User: A glutamine stands out among the mostly small or hydrophobic residues of this site on an EthD domain-containing protein from Actinomycetes. How does my 88-residue minibinder meet it?

Target: MYRIVVNYHHPEDPQAFLEYYRTTHAPLAKNLSGLSNYTWGVAESLDGSQPPYFVSAVLDWPSKEAALADLGSAEGQAASADMANFAQAGASMYALDLETVV

Starting binder: SEEEKVRRALEEMAESIRELLETIEKYDPETPEVKAGLNILFMGLVGMPGFPPEVYSPENLAKLKGMSKEEQKKWFEELLEYVEELLQ

In silico complex, binder last:
């Protein structure tokens, strides 16, 4: 299982971010046909402090090869280009080759 | 601090460019590795301090995807040099 985490920085307008992500970006990004799972959420810190990121998105593929095929596809390019419409504060991303415990 | 966050983001971008340069060297431009790498790097440029939106435009991405291996290397070597100057 290959996972990519996208951590979005705190935007100037959090409500506009959430509306766009929910109604436009997520529906567009789910066109990545190799995805086995795609979730996102508003971050919160367990101690009530401001978290380092506003939203995390978590995308899973069966393998690294499936992820690279999706990310390199026309659908991957469309998802990448769409980030300019809502992620002006930036984002960080990283990948994991997951080990399952349960 | 805000300055530390900006520096860390630029350092991460520099490392991402170095990794992409390795991929461009190893694989042909038409491979999923290079195509995915280009899309991933352009995602990371969104909102990066010191980068106007023109740098990561769809037009530039399309031009890069049509370049030879040597042209892609040069473009990203110049981008890396720019990022390293911002870090100084």
């Amino acid at each position: 299982m290959y996972r990519i985490v996208v951590n979005y920085h705190h935007p100037e307008d959090p409500q506009a971010f959430l509306e766009y992500y929910r109604t436009t970006h997520a529906p567009l990004a789910k066109n990545l046909s190799g995805l086995s799972n795609y979730t996102w959420g508003v971050a919160e810190s367990l101690d009530g402090s401001q978290p380092p990121y506003f939203v995390s998105a978590v995308l899973d593929w069966p393998s690294k090869e499936a992820a690279l095929a999706d990310l390199g596809s026309a659908e991957g390019q469309a998802a990448s280009a769409d980030m300019a419409n809502f992620a002006q504060a930036g984002a960080s991303m990283y990948a994991l080759d997951l080990e399952t415990v349960v | 601090s805000e300055e530390e966050k900006v520096r860390r983001a630029l350092e991460e971008m520099a490392e991402s460019i170095r990794e992409l340069l390795e991929t461009i060297e190893k694989y042909d431009p038409e491979t999923p590795e290079v195509k995915a790498g280009l899309n991933i790097l352009f995602m990371g440029l969104v909102g990066m301090p010191g980068f106007p939106p023109e740098v990561y435009s769809p037009e530039n991405l399309a031009k890069l995807k049509g370049m030879s291996k040597e042209e892609q290397k040069k473009w990203f070597e110049e981008l890396l040099e720019y990022v390293e100057e911002l870090l100084q």

Model: That is the target's Gln77, met by binder residues Asn39, Leu61 and Lys65. Nearby, the binder's second helix lays Ala36, Ile40 and Met43 on a hydrophobic patch formed by the target's Leu68, Leu71, Met83 and Met93. All structures and binding effects here are computed rather than measured, and may be mistaken.

User: Hypothetically, would p.Leu61Asn make this binder worse at binding the target or better?

Model: Worse, by prediction. Leu61, in the binder's third helix, rests against the target's Gln77, and with asparagine there is no reliable bound arrangement. A smaller, polar side chain probably covers the glutamine's carbon stem less well.

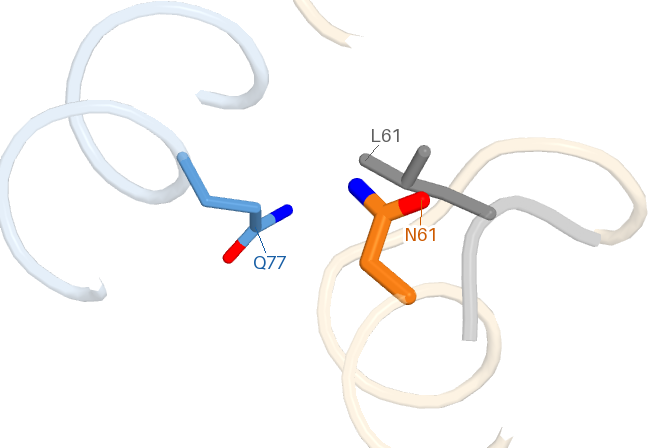
The mutation p.Leu61Asn, with the old side chain in gray, the new one in orange and target Gln77 in blue. Throughout, dashed lines are the polar contacts of just the one model drawn; the text goes by what most predictions agree on, which may be fewer bonds.

User: Does p.Leu45Asn give better affinity than the best design so far has?

Model: No, predicted affinity is poorer. Leu45, in the binder's second helix, has no steady target contact, yet the variant's placement becomes uncertain. Asparagine is a poor helix former and may unsettle the end of this binding helix.

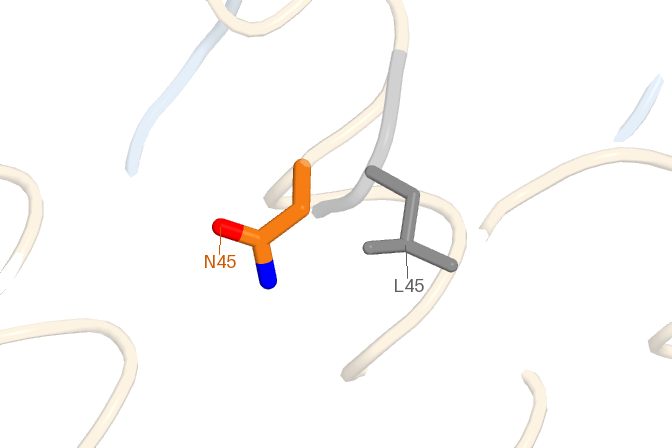
The mutation p.Leu45Asn, with no target residue close enough to draw.

User: If we make p.Pro32Lys, do we lose affinity?

Model: Yes, computed affinity falls. Pro32, early in the binder's second helix, grazes the target's Leu68, while the lysine variant finds no dependable position. Proline's rigid ring may help define where the helix begins.

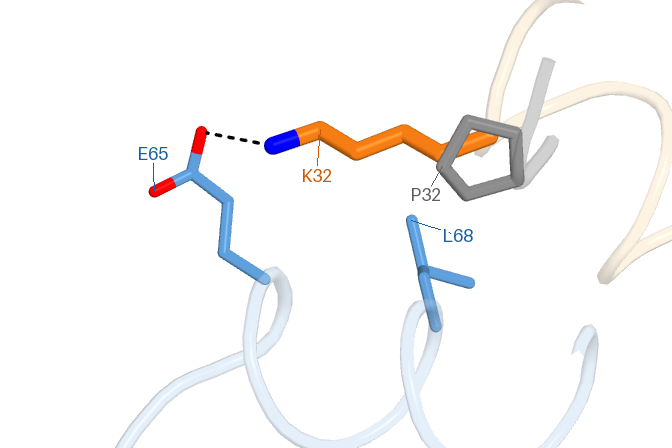
The mutation p.Pro32Lys beside target Glu65 and Leu68.

User: Would p.Tyr82Arg likely compromise the binder's hold on the target?

Model: Yes, the modelled hold weakens. Tyr82, in the binder's fourth helix, makes no lasting target contact, so contacts don't explain why the variant docks uncertainly. Trading an aromatic ring for a charge might disturb the binder's own packing.

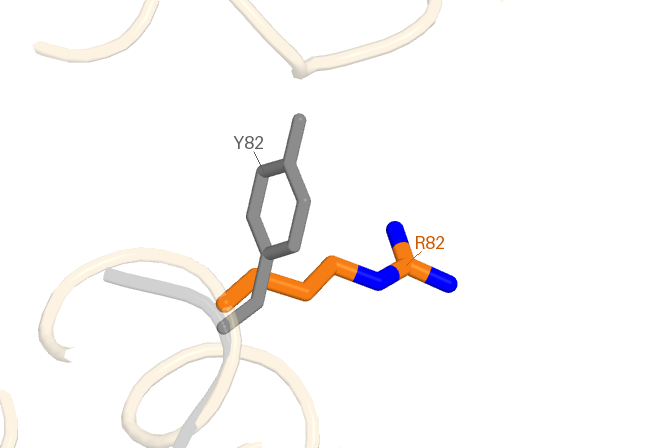
The p.Tyr82Arg variant laid onto the earlier design's pose, with no target residue near enough to show.

User: Would p.Gly47Leu make binding worse or better?

Model: Worse, the predictions say. Gly47, in a binder loop, brushes the target's Gln88 and Gly90, and with leucine the complex is poorly defined. The loop may need glycine's unusual backbone freedom, or lack room for a side chain.

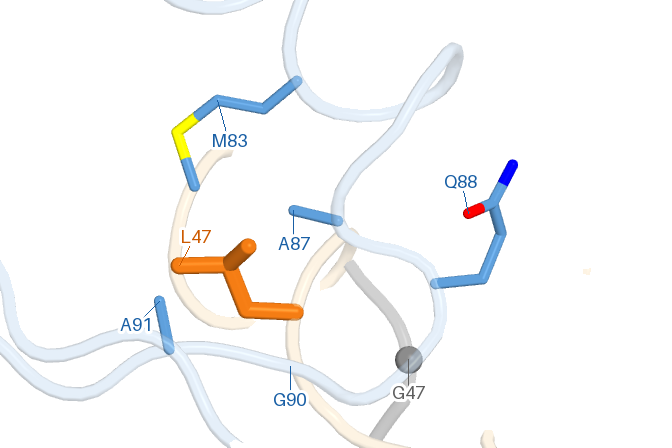
The p.Gly47Leu variant laid onto the earlier design's pose, near target Met83, Ala87, Gln88, Gly90 and Ala91.

User: Does p.Leu61Met improve on the affinity of the best design so far?

Model: No, poorer affinity is expected. Leucine's contact with the target's Gln77 again gives way to an uncertain placement. Since methionine is hydrophobic and still loses, as asparagine does, leucine's branched shape seems to matter.

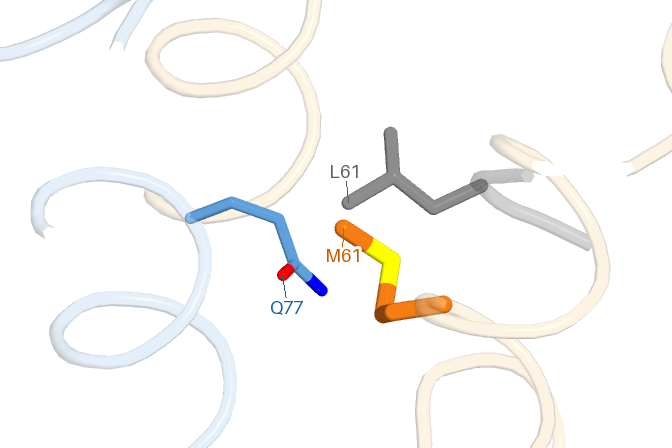
The mutation p.Leu61Met beside target Gln77.

User: Do we lose affinity with p.Val6Ala?

Model: Yes, it is predicted to fall. Val6, in the binder's first helix, has no regular contact with the target, and the alanine variant cannot be placed confidently. The interface offers no explanation, though a smaller side chain could loosen the fold.

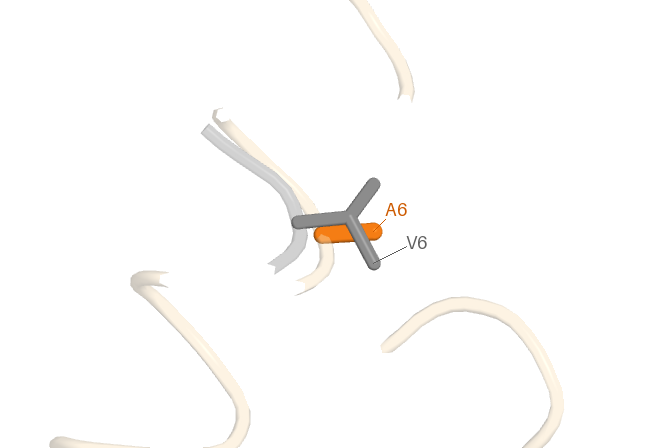
The p.Val6Ala variant laid onto the earlier design's pose, with no target residue within drawing range.

User: Is p.Leu64Val likely to compromise the hold?

Model: Unlikely; the hold is predicted to tighten, and this mutation is carried forward. Neither residue at this position in the binder's third helix steadily touches the target. Elsewhere, binder Asn39 loses its backbone hydrogen bond to target Ser80, and binder Val46 loses contact with target Ala87, so the contacts don't account for the gain.

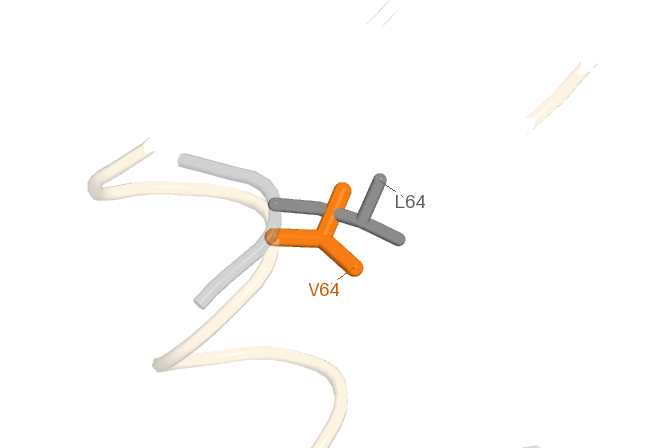
The mutation p.Leu64Val, with no target residue near enough to draw.

User: Would p.Gly47Tyr make this Val64 design a worse binder or a better one?

Model: A worse one, as modelled. Glycine's light touch on the target's Gln88 and Gly90 gives way to an ill-defined complex. Both leucine and tyrosine lose here, suggesting that this binder loop tolerates bulk poorly.

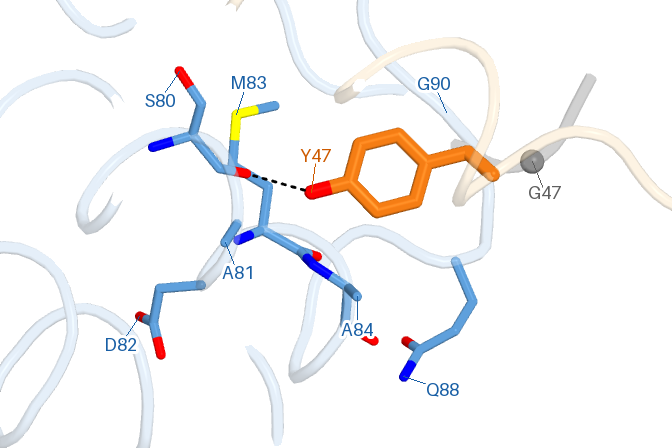
The mutation p.Gly47Tyr among target residues including Ser80, Met83, Ala84, Gln88 and Gly90.

User: Does p.Asn39Tyr give better affinity than the best design so far?

Model: No, far poorer predicted affinity. Asn39, in the binder's second helix, hydrogen-bonds to the backbone of target Leu71 and leans on target Gln77. The tyrosine variant has no trustworthy docking. A short amide suits a close approach to the target's backbone, where a long ring probably neither fits nor reproduces the bond.

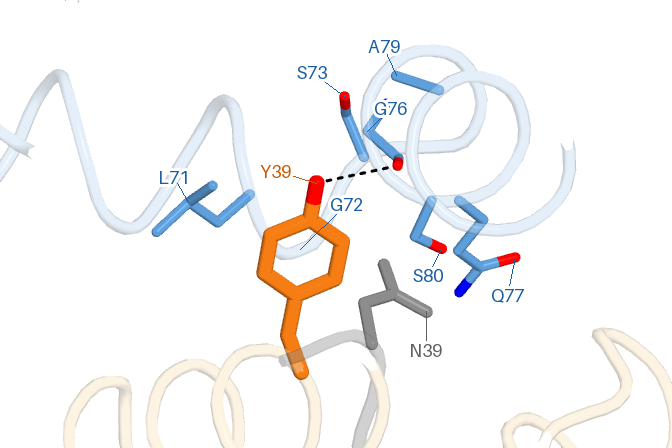
The mutation p.Asn39Tyr among target residues including Leu71, Gly72, Gly76, Gln77 and Ser80.

User: If we make p.Lys63Glu, does affinity drop?

Model: No, computed affinity stays about the same, and the mutation is not kept. Neither side chain at this spot in the binder's third helix engages the target steadily, which may be why reversing the charge matters so little.

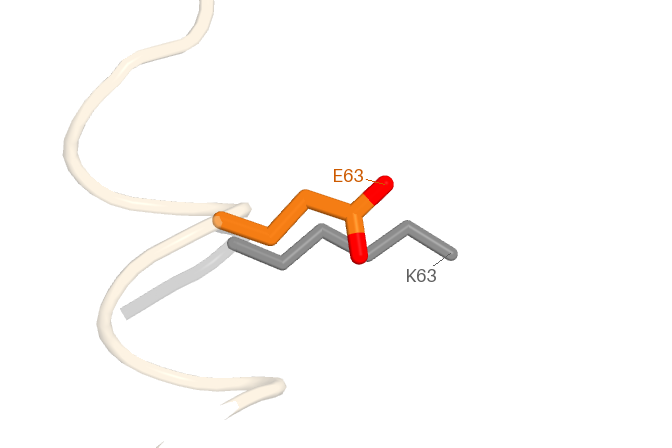
The mutation p.Lys63Glu, with no target residue close enough to appear.

User: Would p.Ala36Tyr likely compromise the hold?

Model: Yes, the predicted loss is large. Ala36, in the binder's second helix, nestles against the target's Leu68 and Leu71, whereas the tyrosine variant has no convincing fit. A methyl group lets the helices lie close, and a ring would plausibly wedge them apart.

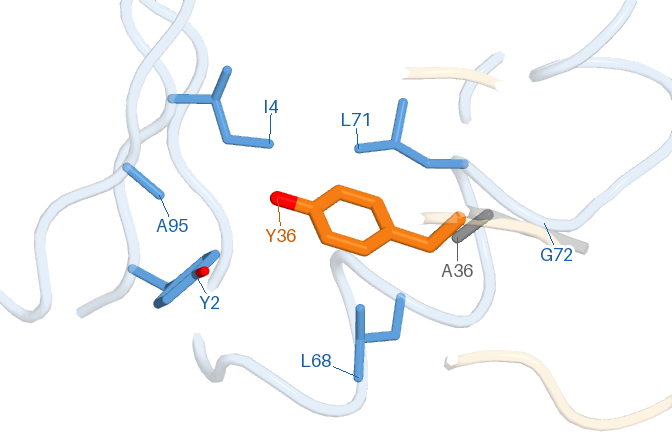
The mutation p.Ala36Tyr with target Tyr2, Ile4, Leu68, Leu71, Gly72 and Ala95.

User: Hypothetically, is binding worse or better with p.Leu38Ile?

Model: Far better, by prediction, so Ile38 joins Val64 in the best design so far. Neither leucine nor isoleucine here, in the binder's second helix, keeps a target contact, but its neighbours gain some. Binder Asn39 recovers its backbone hydrogen bond to target Ser80, while binder Ile40 and Val46 settle against target Leu71 and Ala87, respectively. Branching closer to the backbone may adjust how the helix packs within the binder, presenting its binding face better.

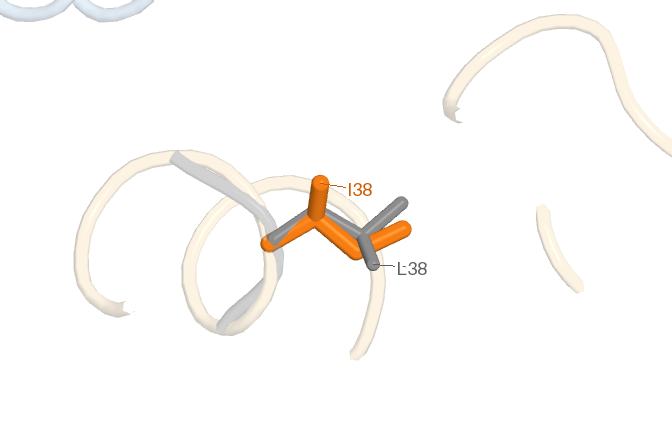
The mutation p.Leu38Ile, with no target residue near enough to show.

User: Does p.Tyr56Thr raise affinity above that design's?

Model: No, this trial gives poorer modelled affinity. In the best design so far, Tyr56 reaches from a binder loop to lie against the target's Ala84. Threonine only skims that alanine, probably because it lacks the ring's reach and broad surface.

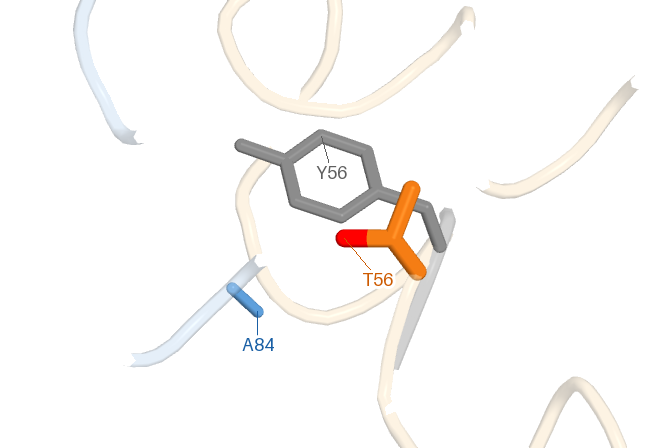
The mutation p.Tyr56Thr beside target Ala84.

User: If we make p.Pro32Leu, do we lose affinity?

Model: Yes, a fall is predicted. The binder's Pro32 now sits against target Leu68, and leucine contacts target Ala69 instead. With lysine also losing here, proline's compact shape or backbone constraint appears to count for more than hydrophobicity alone.

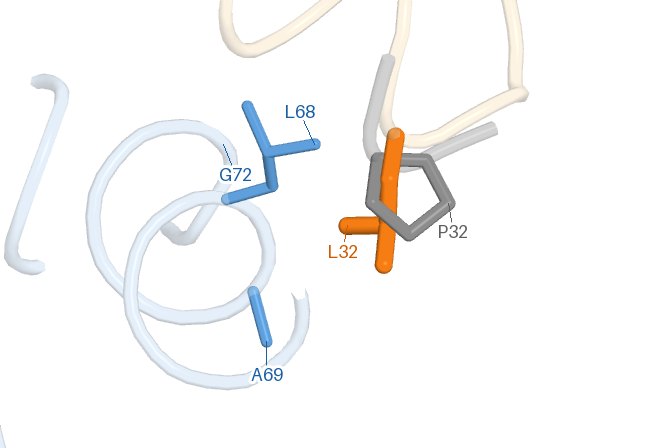
The mutation p.Pro32Leu with target Leu68, Ala69 and Gly72.

User: Would p.Lys65His be likely to weaken the binder's hold?

Model: Unlikely; the computed hold tightens, and His65 is carried forward. Lys65, in the binder's third helix, both hydrogen-bonds to and rests on the target's Gln77. Histidine keeps only the packing. An exposed hydrogen bond may be worth little in competition with water, and a ring has less flexibility to surrender on binding than lysine's long chain.

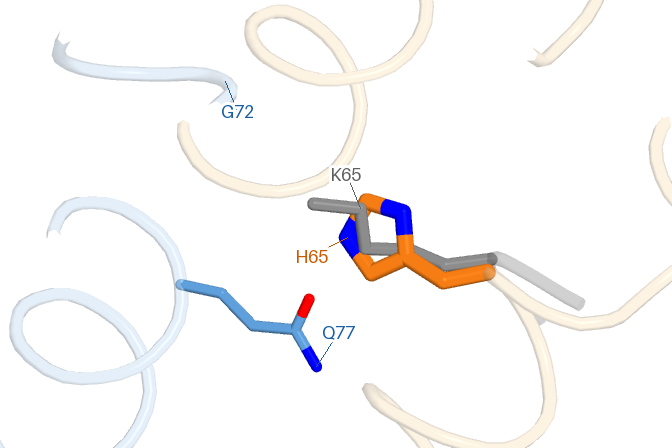
The mutation p.Lys65His beside target Gly72 and Gln77.

User: Does p.Val46Tyr give better affinity than the best design so far has?

Model: No, expected affinity is poorer. Val46, in the loop after the binder's second helix, fits against the target's Met83, Ala84 and Ala87. Tyrosine keeps Met83 and Ala84 and adds a hydrogen bond to the backbone of target Ser80, but loses Ala87. Binder Pro58 also replaces binder Tyr56 against target Ala84. The new bond apparently does not repay the rearranged packing.

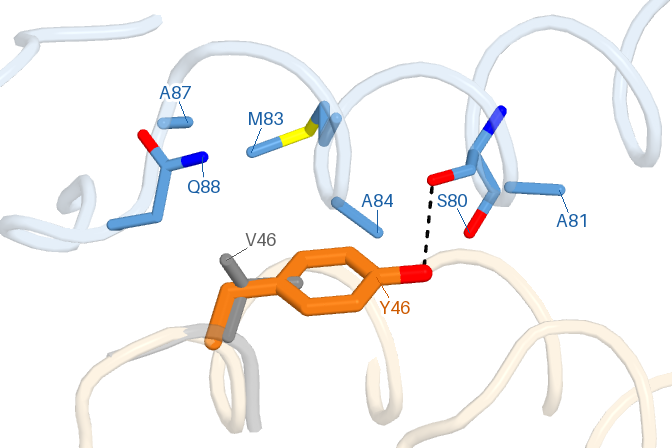
The mutation p.Val46Tyr with target Ser80, Ala81, Met83, Ala84, Ala87 and Gln88.

User: Which design is best overall?

Model: The one combining p.Leu38Ile, p.Leu64Val and p.Lys65His. It is predicted to bind far better than the start, with a confidently modelled interface.

Final binder: SEEEKVRRALEEMAESIRELLETIEKYDPETPEVKAGINILFMGLVGMPGFPPEVYSPENLAKVHGMSKEEQKKWFEELLEYVEELLQ

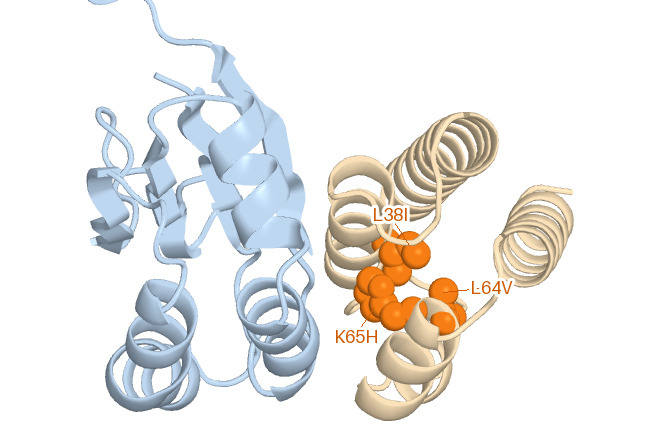
The whole final complex, with the target in pale blue, the binder in pale orange and side chains that differ from the start as orange spheres.

User: What does this target want from a binder?

Model: The predictions favor a close-fitting second helix: rigid Pro32 at target Leu68, small Ala36 at target Leu68 and Leu71, and the short amide of Asn39 bonding to the backbone of target Leu71. Hydrophobic binder residues Ile40 and Met43 cover target Leu71, Met83 and Met93, though no trial varies them.

In the binder's following loop, they favor compact Val46 against target Met83, Ala84 and Ala87, glycine at position 47, and the ring of Tyr56 on target Ala84. From the third helix, branched Leu61 and ring-shaped His65 flank target Gln77, while Pro58 and Leu61 meet target Ala81. Away from the contacts, they prefer Ile38 and Val64 in the binder, with Val6, Leu45 and Tyr82 retained.

Above all, the predictions argue against bulky rings at binder positions 36 and 39. They also disfavor added bulk at 46 and 47, even where it brings an extra hydrogen bond.